# Nanobody swaps against a cytosolic protein from Bacilli

The target was a cytosolic protein from Bacilli, or possibly one domain of it.

Target sequence: MKGGGHGQSNIDFLKENGFEVNIEKTYPNGVRTGNVPHHKTPSKRTGTGQSWLPENWTSKDIETAGQQIASQPNFASAKNGEVIFGDYNGVRVGVIKTDGKIGTIFPDGTKQP

Starting nanobody, numbered sequentially rather than by an antibody scheme: ELQLVESGGGLVQAGGSLTVSCAASGRISRIQYMGWSRQAPGKERELVAGILSGGITMYADSVKGRFTISRDNAKNTLYLQMNSLKPEDTAMYYCAALRSSDVVRFGADGFDYWGQGTQVTVSG

Backbone model:
């Protein structure tokens, strides 16, 4: 499973490159879900196929969130490919364990505080 | 309770394409993870593809580049587009789902809800 951009920089990159970005829902904490109709990955083209962390999160915030979730005991016991969820700064964040390490860091598109 | 109903299976020639679908109904809120598993006669059920809420996908090595999983949340429908089909893809294909959890396991044992399956047979 490849990590994807789930921060504001991904939205910025997409818009700078002429992609339409549709925001279907914005949670009160700033997590957004939506789609990118011309995305090369079909699952991201419709509905809530893509999610993004709050606009004001920097790359450092995202990395720190991932490190905090990975410090949870259930991450240590997780197998590669498993996803562990936790909370960081009022956001429910998921981390995929990849090759024993932190992989993709993304928001839970189905549940936020 | 959450119900999953597959459709779209059938007979197809090797090299051909087929889309299977899964309609979710009932208690559909907070479906966090959905996937397709398959089981051929004499083999264990294996995860083929999975999709998390928010669009992150996973594929078995045997289908990477040929199969595409997608989810239409407005219709509560999961799809598996299968291209370049091989006789080895012949199996019963099951839709599966997991509602909100703190841990998602990427394998056949990672799901709580299952459909009845749709048969895909690849000849040739």
């Amino acid at each position: 499973m490849k990590g994807g951009g789930h921060g504001q920089s991904n939205i910025d990159f997409l818009k700078e490159n002429g992609f339409e970005v549709n925001i279907e829902k914005t949670y009160p904490n700033g997590v957004r879900t939506g789609n990118v109709p011309h995305h090369k990955t079909p699952s991201k083209r419709t509905g809530t196929g893509q999610s993004w962390l709050p606009e004001n999160w920097t790359s450092k915030d995202i990395e720190t969130a991932g490190q905090q979730i990975a410090s949870q005991p259930n991450f240590a016991s997780a197998k590669n490919g498993e996803v562990i969820f936790g909370d960081y700064n009022g956001v429910r964040v998921g981390v995929i364990k990849t090759d024993g390490k932190i992989g993709t860091i993304f928001p839970d598109g189905t549940k936020q505080p | 309770e959450l119900q999953l109903v597959e459709s779209g299976g059938g007979l197809v020639q090797a090299g051909g394409s087929l889309t299977v679908s899964c309609a979710a109904s009932g208690r559909i809120s907070r479906i966090q993870y959905m996937g397709w598993s398959r089981q051929a006669p004499g083999k264990e059920r294996e995860l083929v593809a999975g999709i998390l809420s928010g669009g992150i996908t996973m594929y078995a090595d045997s289908v990477k580049g040929r199969f595409t999983i997608s989810r239409d949340n407005a219709k509560n429908t999961l799809y598996l587009q299968m291209n370049s089909l091989k006789p080895e893809d012949t199996a019963m294909y099951y839709c599966a789902a997991l509602r909100s959890s703190d841990v998602v396991r990427f394998g056949a044992d990672g799901f709580d809800y299952w459909g009845q399956g749709t048969q895909v047979t690849v000849s040739g």

All structures and outcomes described here were predicted by a model, and none was measured in an experiment.

## CDR2, CDR1 and the neighboring CDR3 charges

Round 1 made the swap Gly54Asn in the binder's CDR2, and predicted affinity was higher than for the starting design. Gly54 had only grazed target His6, Gly49, Gln50 and Ser51. Asn54 rested against target Phe106, a strand residue, while binder Leu52 and Ile56 lost their packing on that ring. A side chain here probably filled space that glycine had left empty. This variant became the running best.

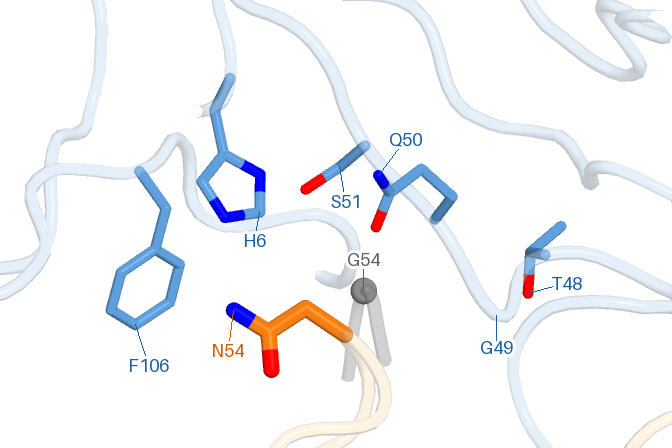
Gly54Asn, with the old residue in gray, the new one in orange, and target His6, Thr48, Gly49, Gln50, Ser51 and Phe106 in blue. Only one of the repeated predictions is pictured each time, with dashes for its possible hydrogen bonds; some don't hold up in repeat predictions, and the text doesn't count them.

Round 2 tried Arg30Ser/Asp102Gly, in CDR1 and CDR3. Predicted affinity was much lower, and the binder could not be placed reliably. Arg30 had lain against target Thr110 and Lys111. Asp102 had formed a backbone-to-backbone hydrogen bond with target Phe85 and a salt bridge with target Arg92. Glycine cannot make that bridge and loosens the backbone, a plausible cause, although the two swaps were not separated. Neither was kept.

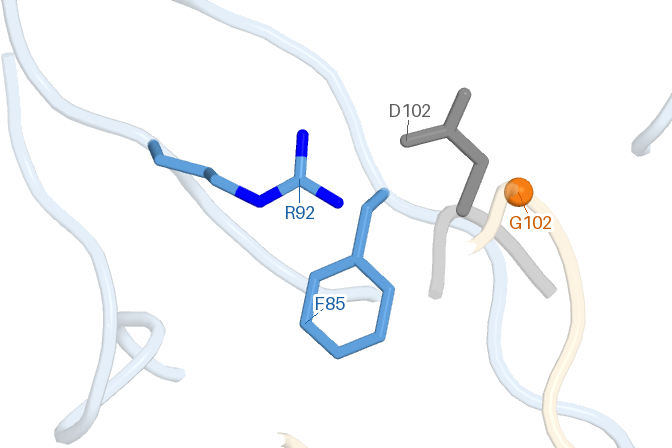
The Asp102Gly swap beside target Phe85 and Arg92.

In round 3, Arg30Asp/Ile51Arg gave far lower predicted affinity and was discarded. Binder Arg30 had sat near the like charge of target Lys111, so an acid might have seemed a good match, but no dependable pose emerged to show a pairing. Ile51 in CDR2 had scarcely reached target Ser43. That position usually faces a nanobody's core, where arginine could have disturbed the support for the loop.

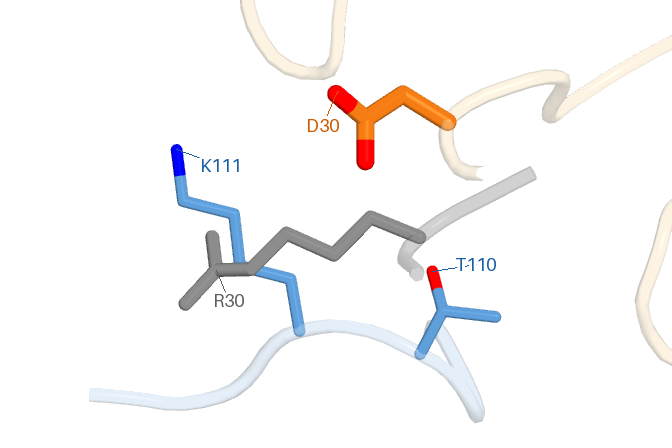
Arg30Asp, shown with target Thr110 and Lys111.

Round 4 changed CDR2 and CDR3 with Asn54Ser/Arg105Leu, and predicted affinity dropped sharply. In the running best, Asn54 leaned on target Phe106, while Arg105 lay along target Glu82 and formed a salt bridge with it. Serine has less reach, and leucine offers an acid no polar partner. Either loss could have mattered, and the modelled complex was too uncertain to say which. The running best stood.

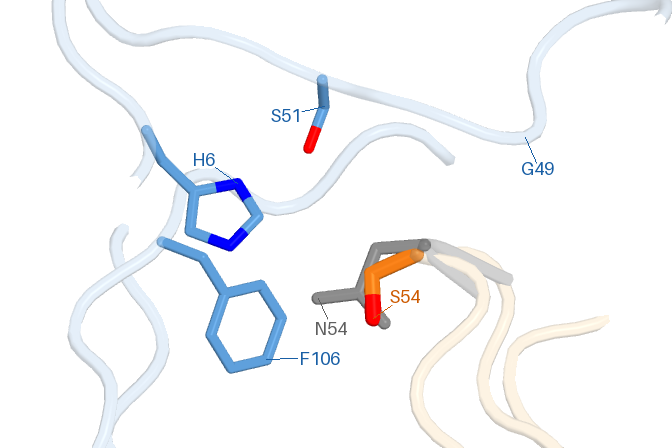
Asn54Ser, with the variant laid onto the earlier design's pose, near target His6, Gly49, Ser51 and Phe106.

Round 5 introduced Asn54Glu/Val104Ile in the same two loops, leaving predicted affinity about unchanged. Glu54 still met target Phe106 and added a hydrogen bond to the backbone of target Gly109, but it approached the like charge of target Asp108. Ile104 kept valine's backbone bond and packing with target Val83 and also reached target Phe85. Binder Leu52 and Val103 gained contact with target Phe106 and Asn74, respectively. Repulsion may have offset these additions, and the pair was not adopted.

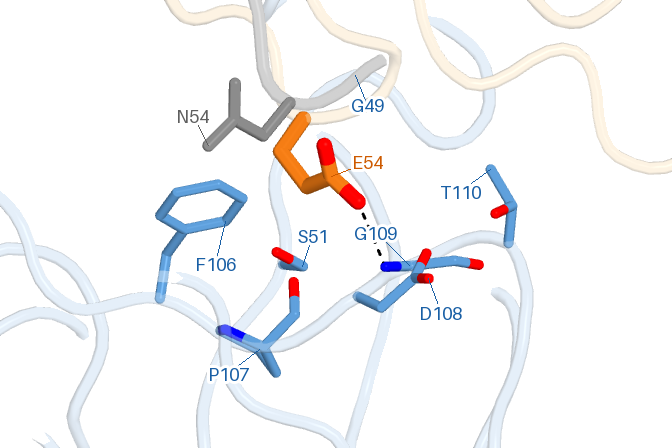
Asn54Glu among target Gly49, Ser51, Phe106, Asp108 and Gly109.

Round 6 placed both swaps in CDR1, Arg30Gln/Gln32Ile, and predicted affinity came out higher. Gln30 preserved the packing against target loop residues Thr110 and Lys111 without holding a positive charge beside the lysine. Ile32 gave up glutamine's hydrogen bond to target Asp108 but stayed on target Phe85, an aromatic surface suited to a nonpolar partner. Binder framework residue Asn73 also gained a hydrogen bond to the backbone of target Ser43. Charge relief, better hydrophobic packing or both may have helped. The pair joined Asn54 in the running best.

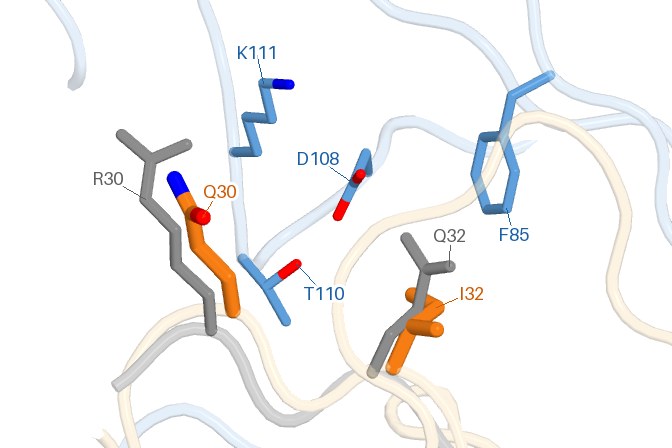
Arg30Gln/Gln32Ile with target Phe85, Asp108, Thr110 and Lys111.

With Gln30Asp/Met58Leu in round 7, predicted affinity was far lower and no trustworthy pose was found. Gln30 had rested on target Thr110 and Lys111, whereas Met58 in CDR2 had made no consistent target contact. Aspartate at position 30 had now fared poorly alongside two different swaps, which suggested that an opposite charge near the lysine was not enough. An indirect effect of Leu58 remained possible, and both swaps were dropped.

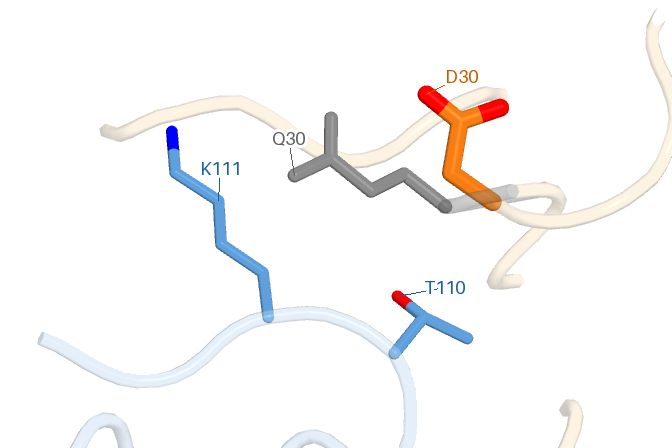
Gln30Asp next to target Thr110 and Lys111.

## CDR3 and the target strand from Gly81 to Phe85

Round 8 applied Arg105Asn/Phe106Thr to the binder's CDR3. The result was much lower predicted affinity, with the binder's position left unresolved. Arg105 had covered target Glu82, and the binder's own Phe106 had lain over target Gly81. A glycine leaves the strand's backbone exposed for a broad ring to rest on. Shortening both binder side chains probably uncovered this end of the strand, and the variant was set aside.

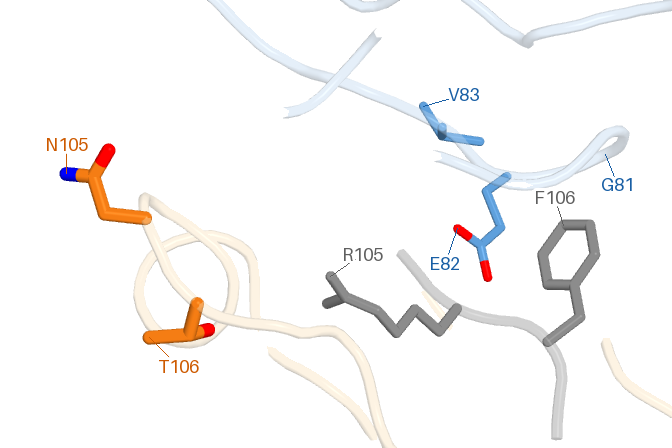
Arg105Asn/Phe106Thr, laid onto the earlier design's pose, with target Gly81, Glu82 and Val83.

Round 9 tested Val103Ile/Arg105Asn, which lowered predicted affinity greatly. Val103 had fitted against target Asn74 and Ile84, but the larger Ile103 only brushed them, along with target Glu82 and Val83. Asn105 hardly reached target Glu82, where arginine had packed. Both positions thus loosened, perhaps because isoleucine fitted less snugly and asparagine was too short. Val103 and Arg105 were retained.

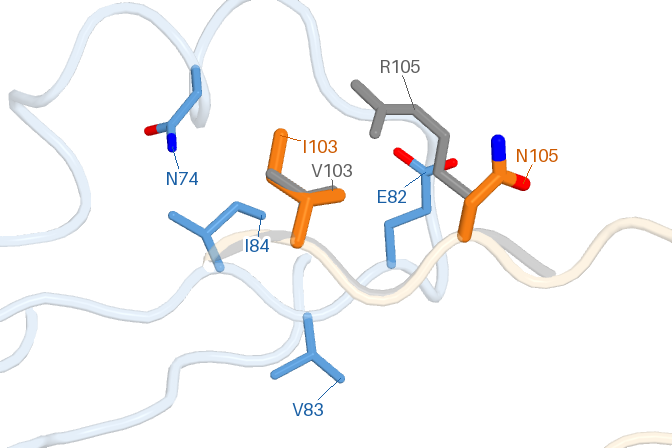
Val103Ile/Arg105Asn facing target Asn74, Glu82, Val83 and Ile84.

For round 10 the swaps were Ser101Glu/Val104Asn, and predicted affinity fell far below that of the running best. Ser101 had hydrogen-bonded through its backbone to target Arg92. Val104 had paired its backbone with target Val83 and packed against it. Asparagine would put a polar group on that nonpolar contact, and glutamate would add bulk and charge beside binder Asp102. Without a credible pose, these remained inferences. Neither swap was carried forward.

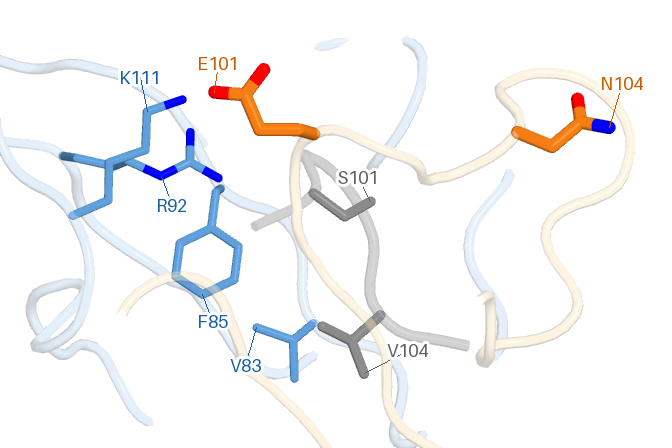
Ser101Glu/Val104Asn, laid onto the earlier design's pose, with target Val83, Phe85, Arg92 and Lys111.

Round 11 made the single swap Ser101Met. Predicted affinity was much lower, and no clear binding arrangement remained. The bond from Ser101 to target Arg92 had used backbone atoms that methionine also has, so that contact alone did not explain the loss. The loop may have needed a small or polar residue here to hold its shape, which would also fit the glutamate result if size mattered most. Serine stayed.

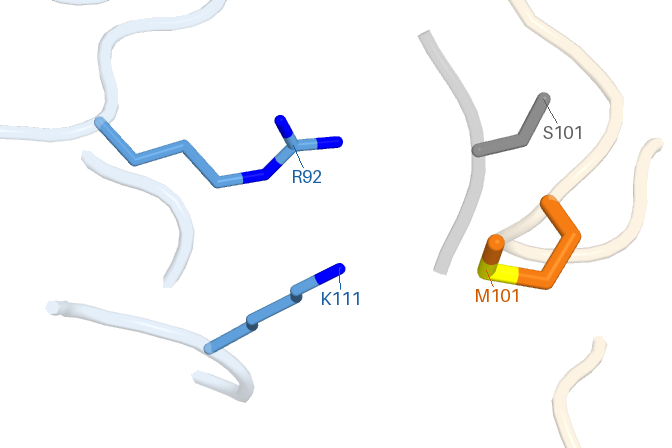
Ser101Met near target Arg92 and Lys111.

Round 12 combined Asp102Gly/Val104Ile and produced a steep fall in predicted affinity, with no reliable pose. The original residues had made backbone bonds to target Phe85 and Val83, respectively, and Asp102 had supplied the salt bridge to target Arg92. Ile104 had been tolerated in round 5, while Gly102 had also featured in the loss of round 2. Suspicion therefore fell mainly on removing the aspartate, though that swap was not tested alone. The running best was unchanged.

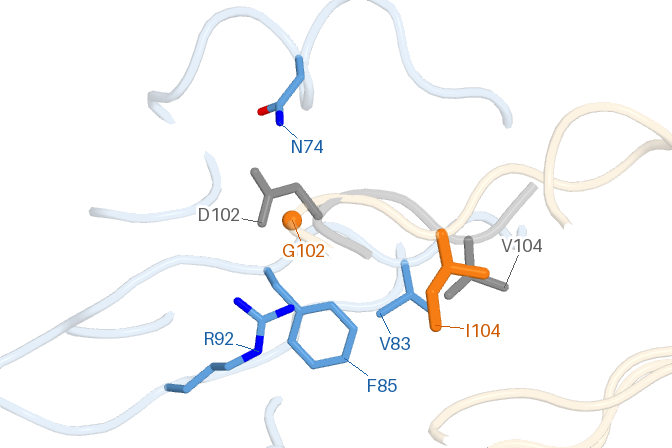
Asp102Gly/Val104Ile with target Asn74, Val83, Phe85 and Arg92.

## CDR2, the target helix at Ser43 and the other binder loops

In round 13, Gly55Ala/Gly107Ser raised predicted affinity. Gly55 in CDR2 had only skimmed target Thr41, Ser43 and Lys44, whereas Ala55 settled against the helical Ser43 and Lys44. Position 107 in CDR3 had no lasting target contact before or after. Meanwhile, binder Met58 took over the packing on target Gly81 from binder Phe106. The added methyl group offered the most direct explanation, but Ser107 could have helped by shaping its loop. Both swaps entered the running best.

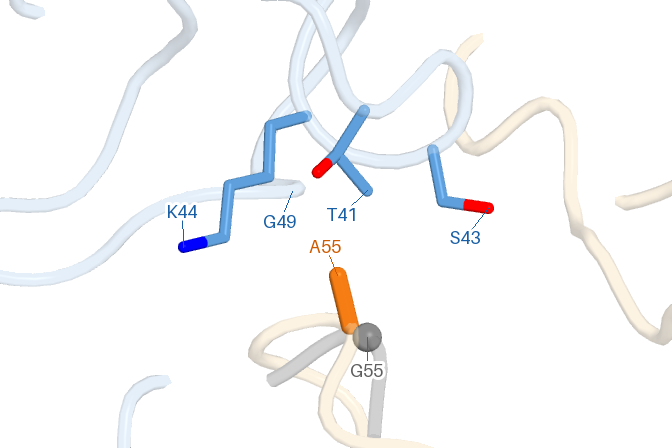
Gly55Ala beside target Thr41, Ser43, Lys44 and Gly49.

Round 14 brought Asn54Trp/Ser100Asn to CDR2 and CDR3, and predicted affinity was lower. Asn54 had touched target His6 and Phe106. Trp54 spread across target Gln50, Ser51, Phe85, Phe106, Asp108 and Gly109, hydrogen-bonding to Ser51. Position 100 still packed against target Lys111, but its hydrogen bond moved there from target Thr110.

Elsewhere, binder Ile56 left target Thr104, binder Met58 left target Gly81, and binder Arg71 lost its backbone bond to target Ser43. The bulky ring may have gained its local contacts by displacing the surrounding surface. The pair was rejected.

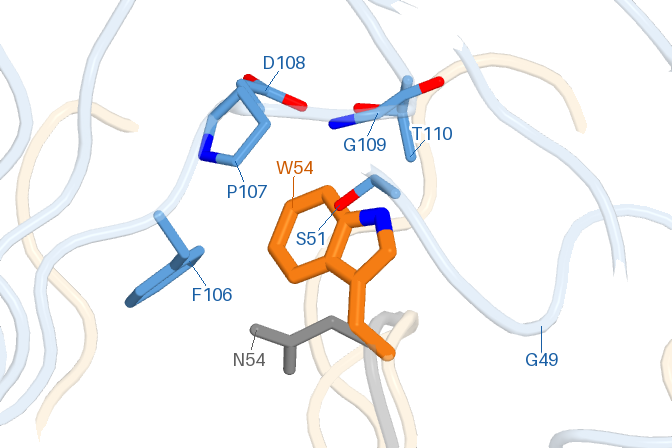
Asn54Trp among target Gly49, Ser51, Phe106, Asp108 and Gly109.

Round 15 tried Val104Tyr alone in CDR3. Predicted affinity ended up far lower, and the binder had no well-defined placement. Valine, a compact branched residue that favors strand geometry, had both packed and paired its backbone with target Val83. Tyrosine was probably too large to let the two backbones stay that close. Val104 was kept.

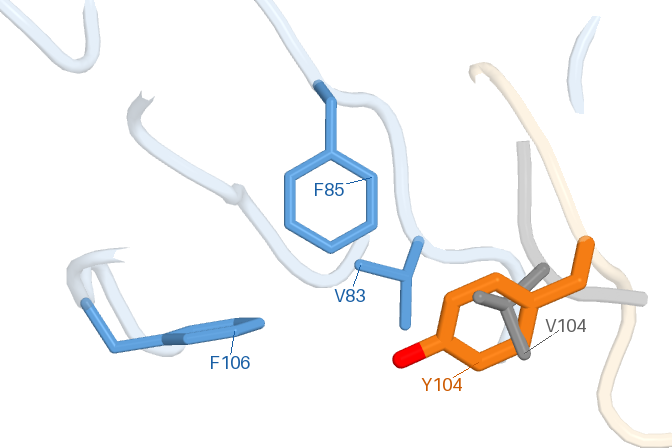
Val104Tyr with target Val83, Phe85 and Phe106.

The CDR1 swap in round 16, Gln30Tyr, made little difference to predicted affinity. Gln30 had contacted target Thr110 and Lys111, while Tyr30 lay against the lysine alone. An aromatic ring can rest along the carbon chain of a lysine, which may have made up for the missing threonine contact. The position seemed to accept quite different uncharged side chains with enough reach. The running best retained glutamine.

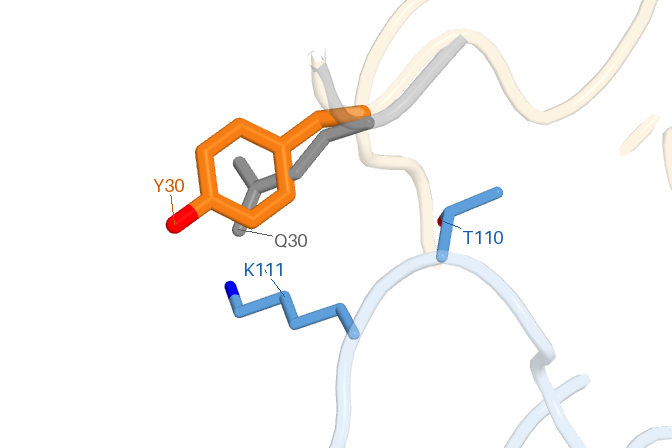
Gln30Tyr alongside target Thr110 and Lys111.

Round 17 altered CDR2 and CDR3 with Ser53Gly/Val104Ile, and predicted affinity was much lower. Ser53 had lightly touched target Thr48, Gly49 and Thr110, and Gly53 held no stable contact. Ile104 maintained the bond and packing with target Val83 and added target Phe85, as in round 5. Binder Ile56 shifted from target Thr104 to target Phe106, and binder Asn73 lost its bond to target Ser43. These shifts suggested that glycine had unsettled CDR2, although a cost from Ile104 could not be excluded. Both swaps were discarded.

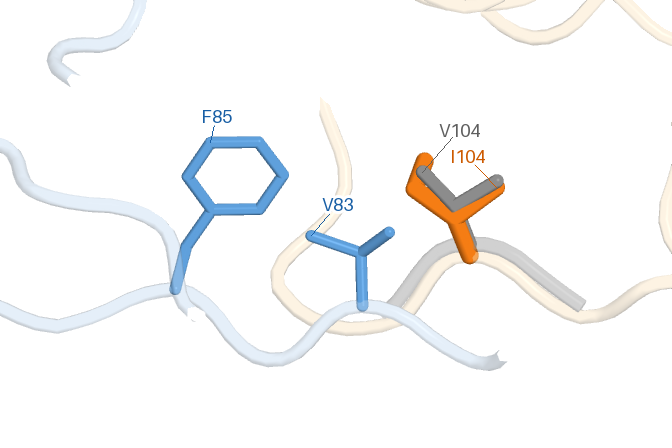
Val104Ile against target Val83 and Phe85.

Round 18 made Gln30Gly/Ala55Gly in CDR1 and CDR2, giving a large decrease in predicted affinity and no convincing pose. The swaps removed the side chains that had met target Thr110 and Lys111 at one site and target Ser43 and Lys44 at another. Earlier designs had docked with Gly55, so that reversal alone seemed an unlikely cause. Gly30, or the two losses together, probably accounted for the result, and the running best stood.

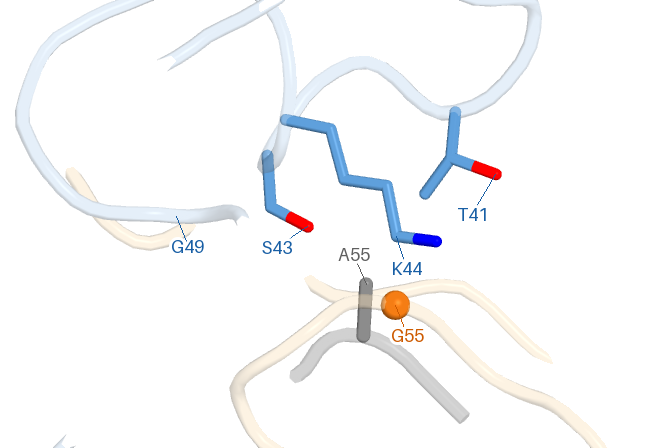
Ala55Gly near target Thr41, Ser43, Lys44 and Gly49.

Round 19 tested Asn54Leu by itself in CDR2, and predicted affinity was far lower. Asn54 had nestled against target His6 and Phe106, but Leu54 made only glancing contact with target Gln50. Binder Leu52 and Ile56 returned to target Phe106, as in the starting design. Ile56 also left target Thr104, and binder Ala55 and Arg71 lost their contacts with target Ser43. Because the two side chains are similar in length, asparagine's polarity or flat amide shape probably helped seat the loop. The swap was not kept.

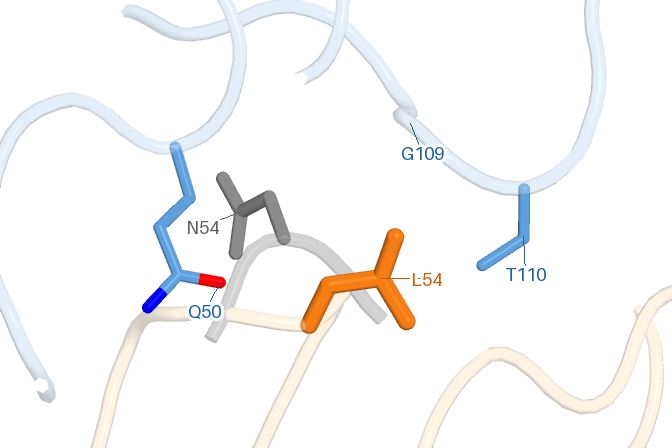
Asn54Leu, with the old binder laid onto the new pose, near target Gln50, Gly109 and Thr110.

## The whole interface

The best design overall came from round 13 and carried Arg30Gln/Gln32Ile/Gly54Asn/Gly55Ala/Gly107Ser. Its predicted affinity was much higher than that of the starting nanobody, and its interface was modelled with moderate confidence.

Final sequence: ELQLVESGGGLVQAGGSLTVSCAASGRISQIIYMGWSRQAPGKERELVAGILSNAITMYADSVKGRFTISRDNAKNTLYLQMNSLKPEDTAMYYCAALRSSDVVRFSADGFDYWGQGTQVTVSG

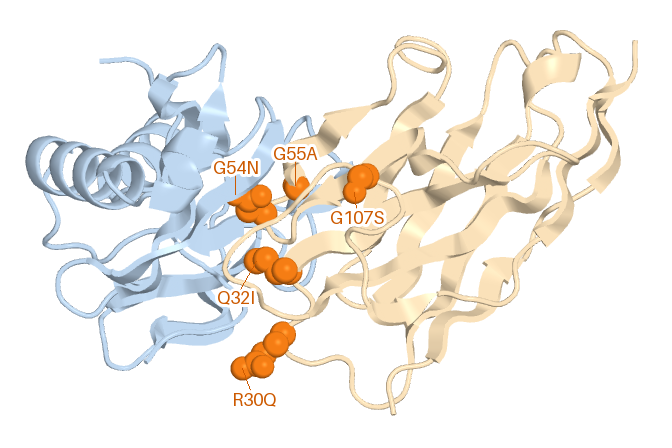
The whole final complex, with the target in pale blue, the binder in pale orange and the side chains that differ from the start as orange spheres.

The predictions favored a CDR3 running along the target strand, with backbone bonds from binder Asp102 and Val104 to target Phe85 and Val83. The preferred side chains were a small serine at 101, an acid at 102 for target Arg92, compact valines at 103 and 104, and a long arginine at 105 over target Glu82.

In CDR2, they favored a medium-sized polar residue at 54 against target Phe106, and alanine at 55 against target Ser43 and Lys44. Nonpolar Leu52, Ile56 and Met58 covered the nearby target strands, while binder framework residues 71 to 73 hydrogen-bonded to target Ser43 and Thr46. In CDR1, the favored combination was an uncharged residue at 30 long enough to reach target Lys111, with a nonpolar residue at 32 on target Phe85.

The clearest things to avoid, each shown by a single swap, were methionine at binder position 101, tyrosine at 104 and leucine at 54. Paired swaps argued less directly against glycine at 53 or 102, shorter uncharged residues at 105, very short residues at 30 and tryptophan at 54. Overall, the predictions favored modest side chains that filled gaps while leaving the CDR3 backbone paired with the target.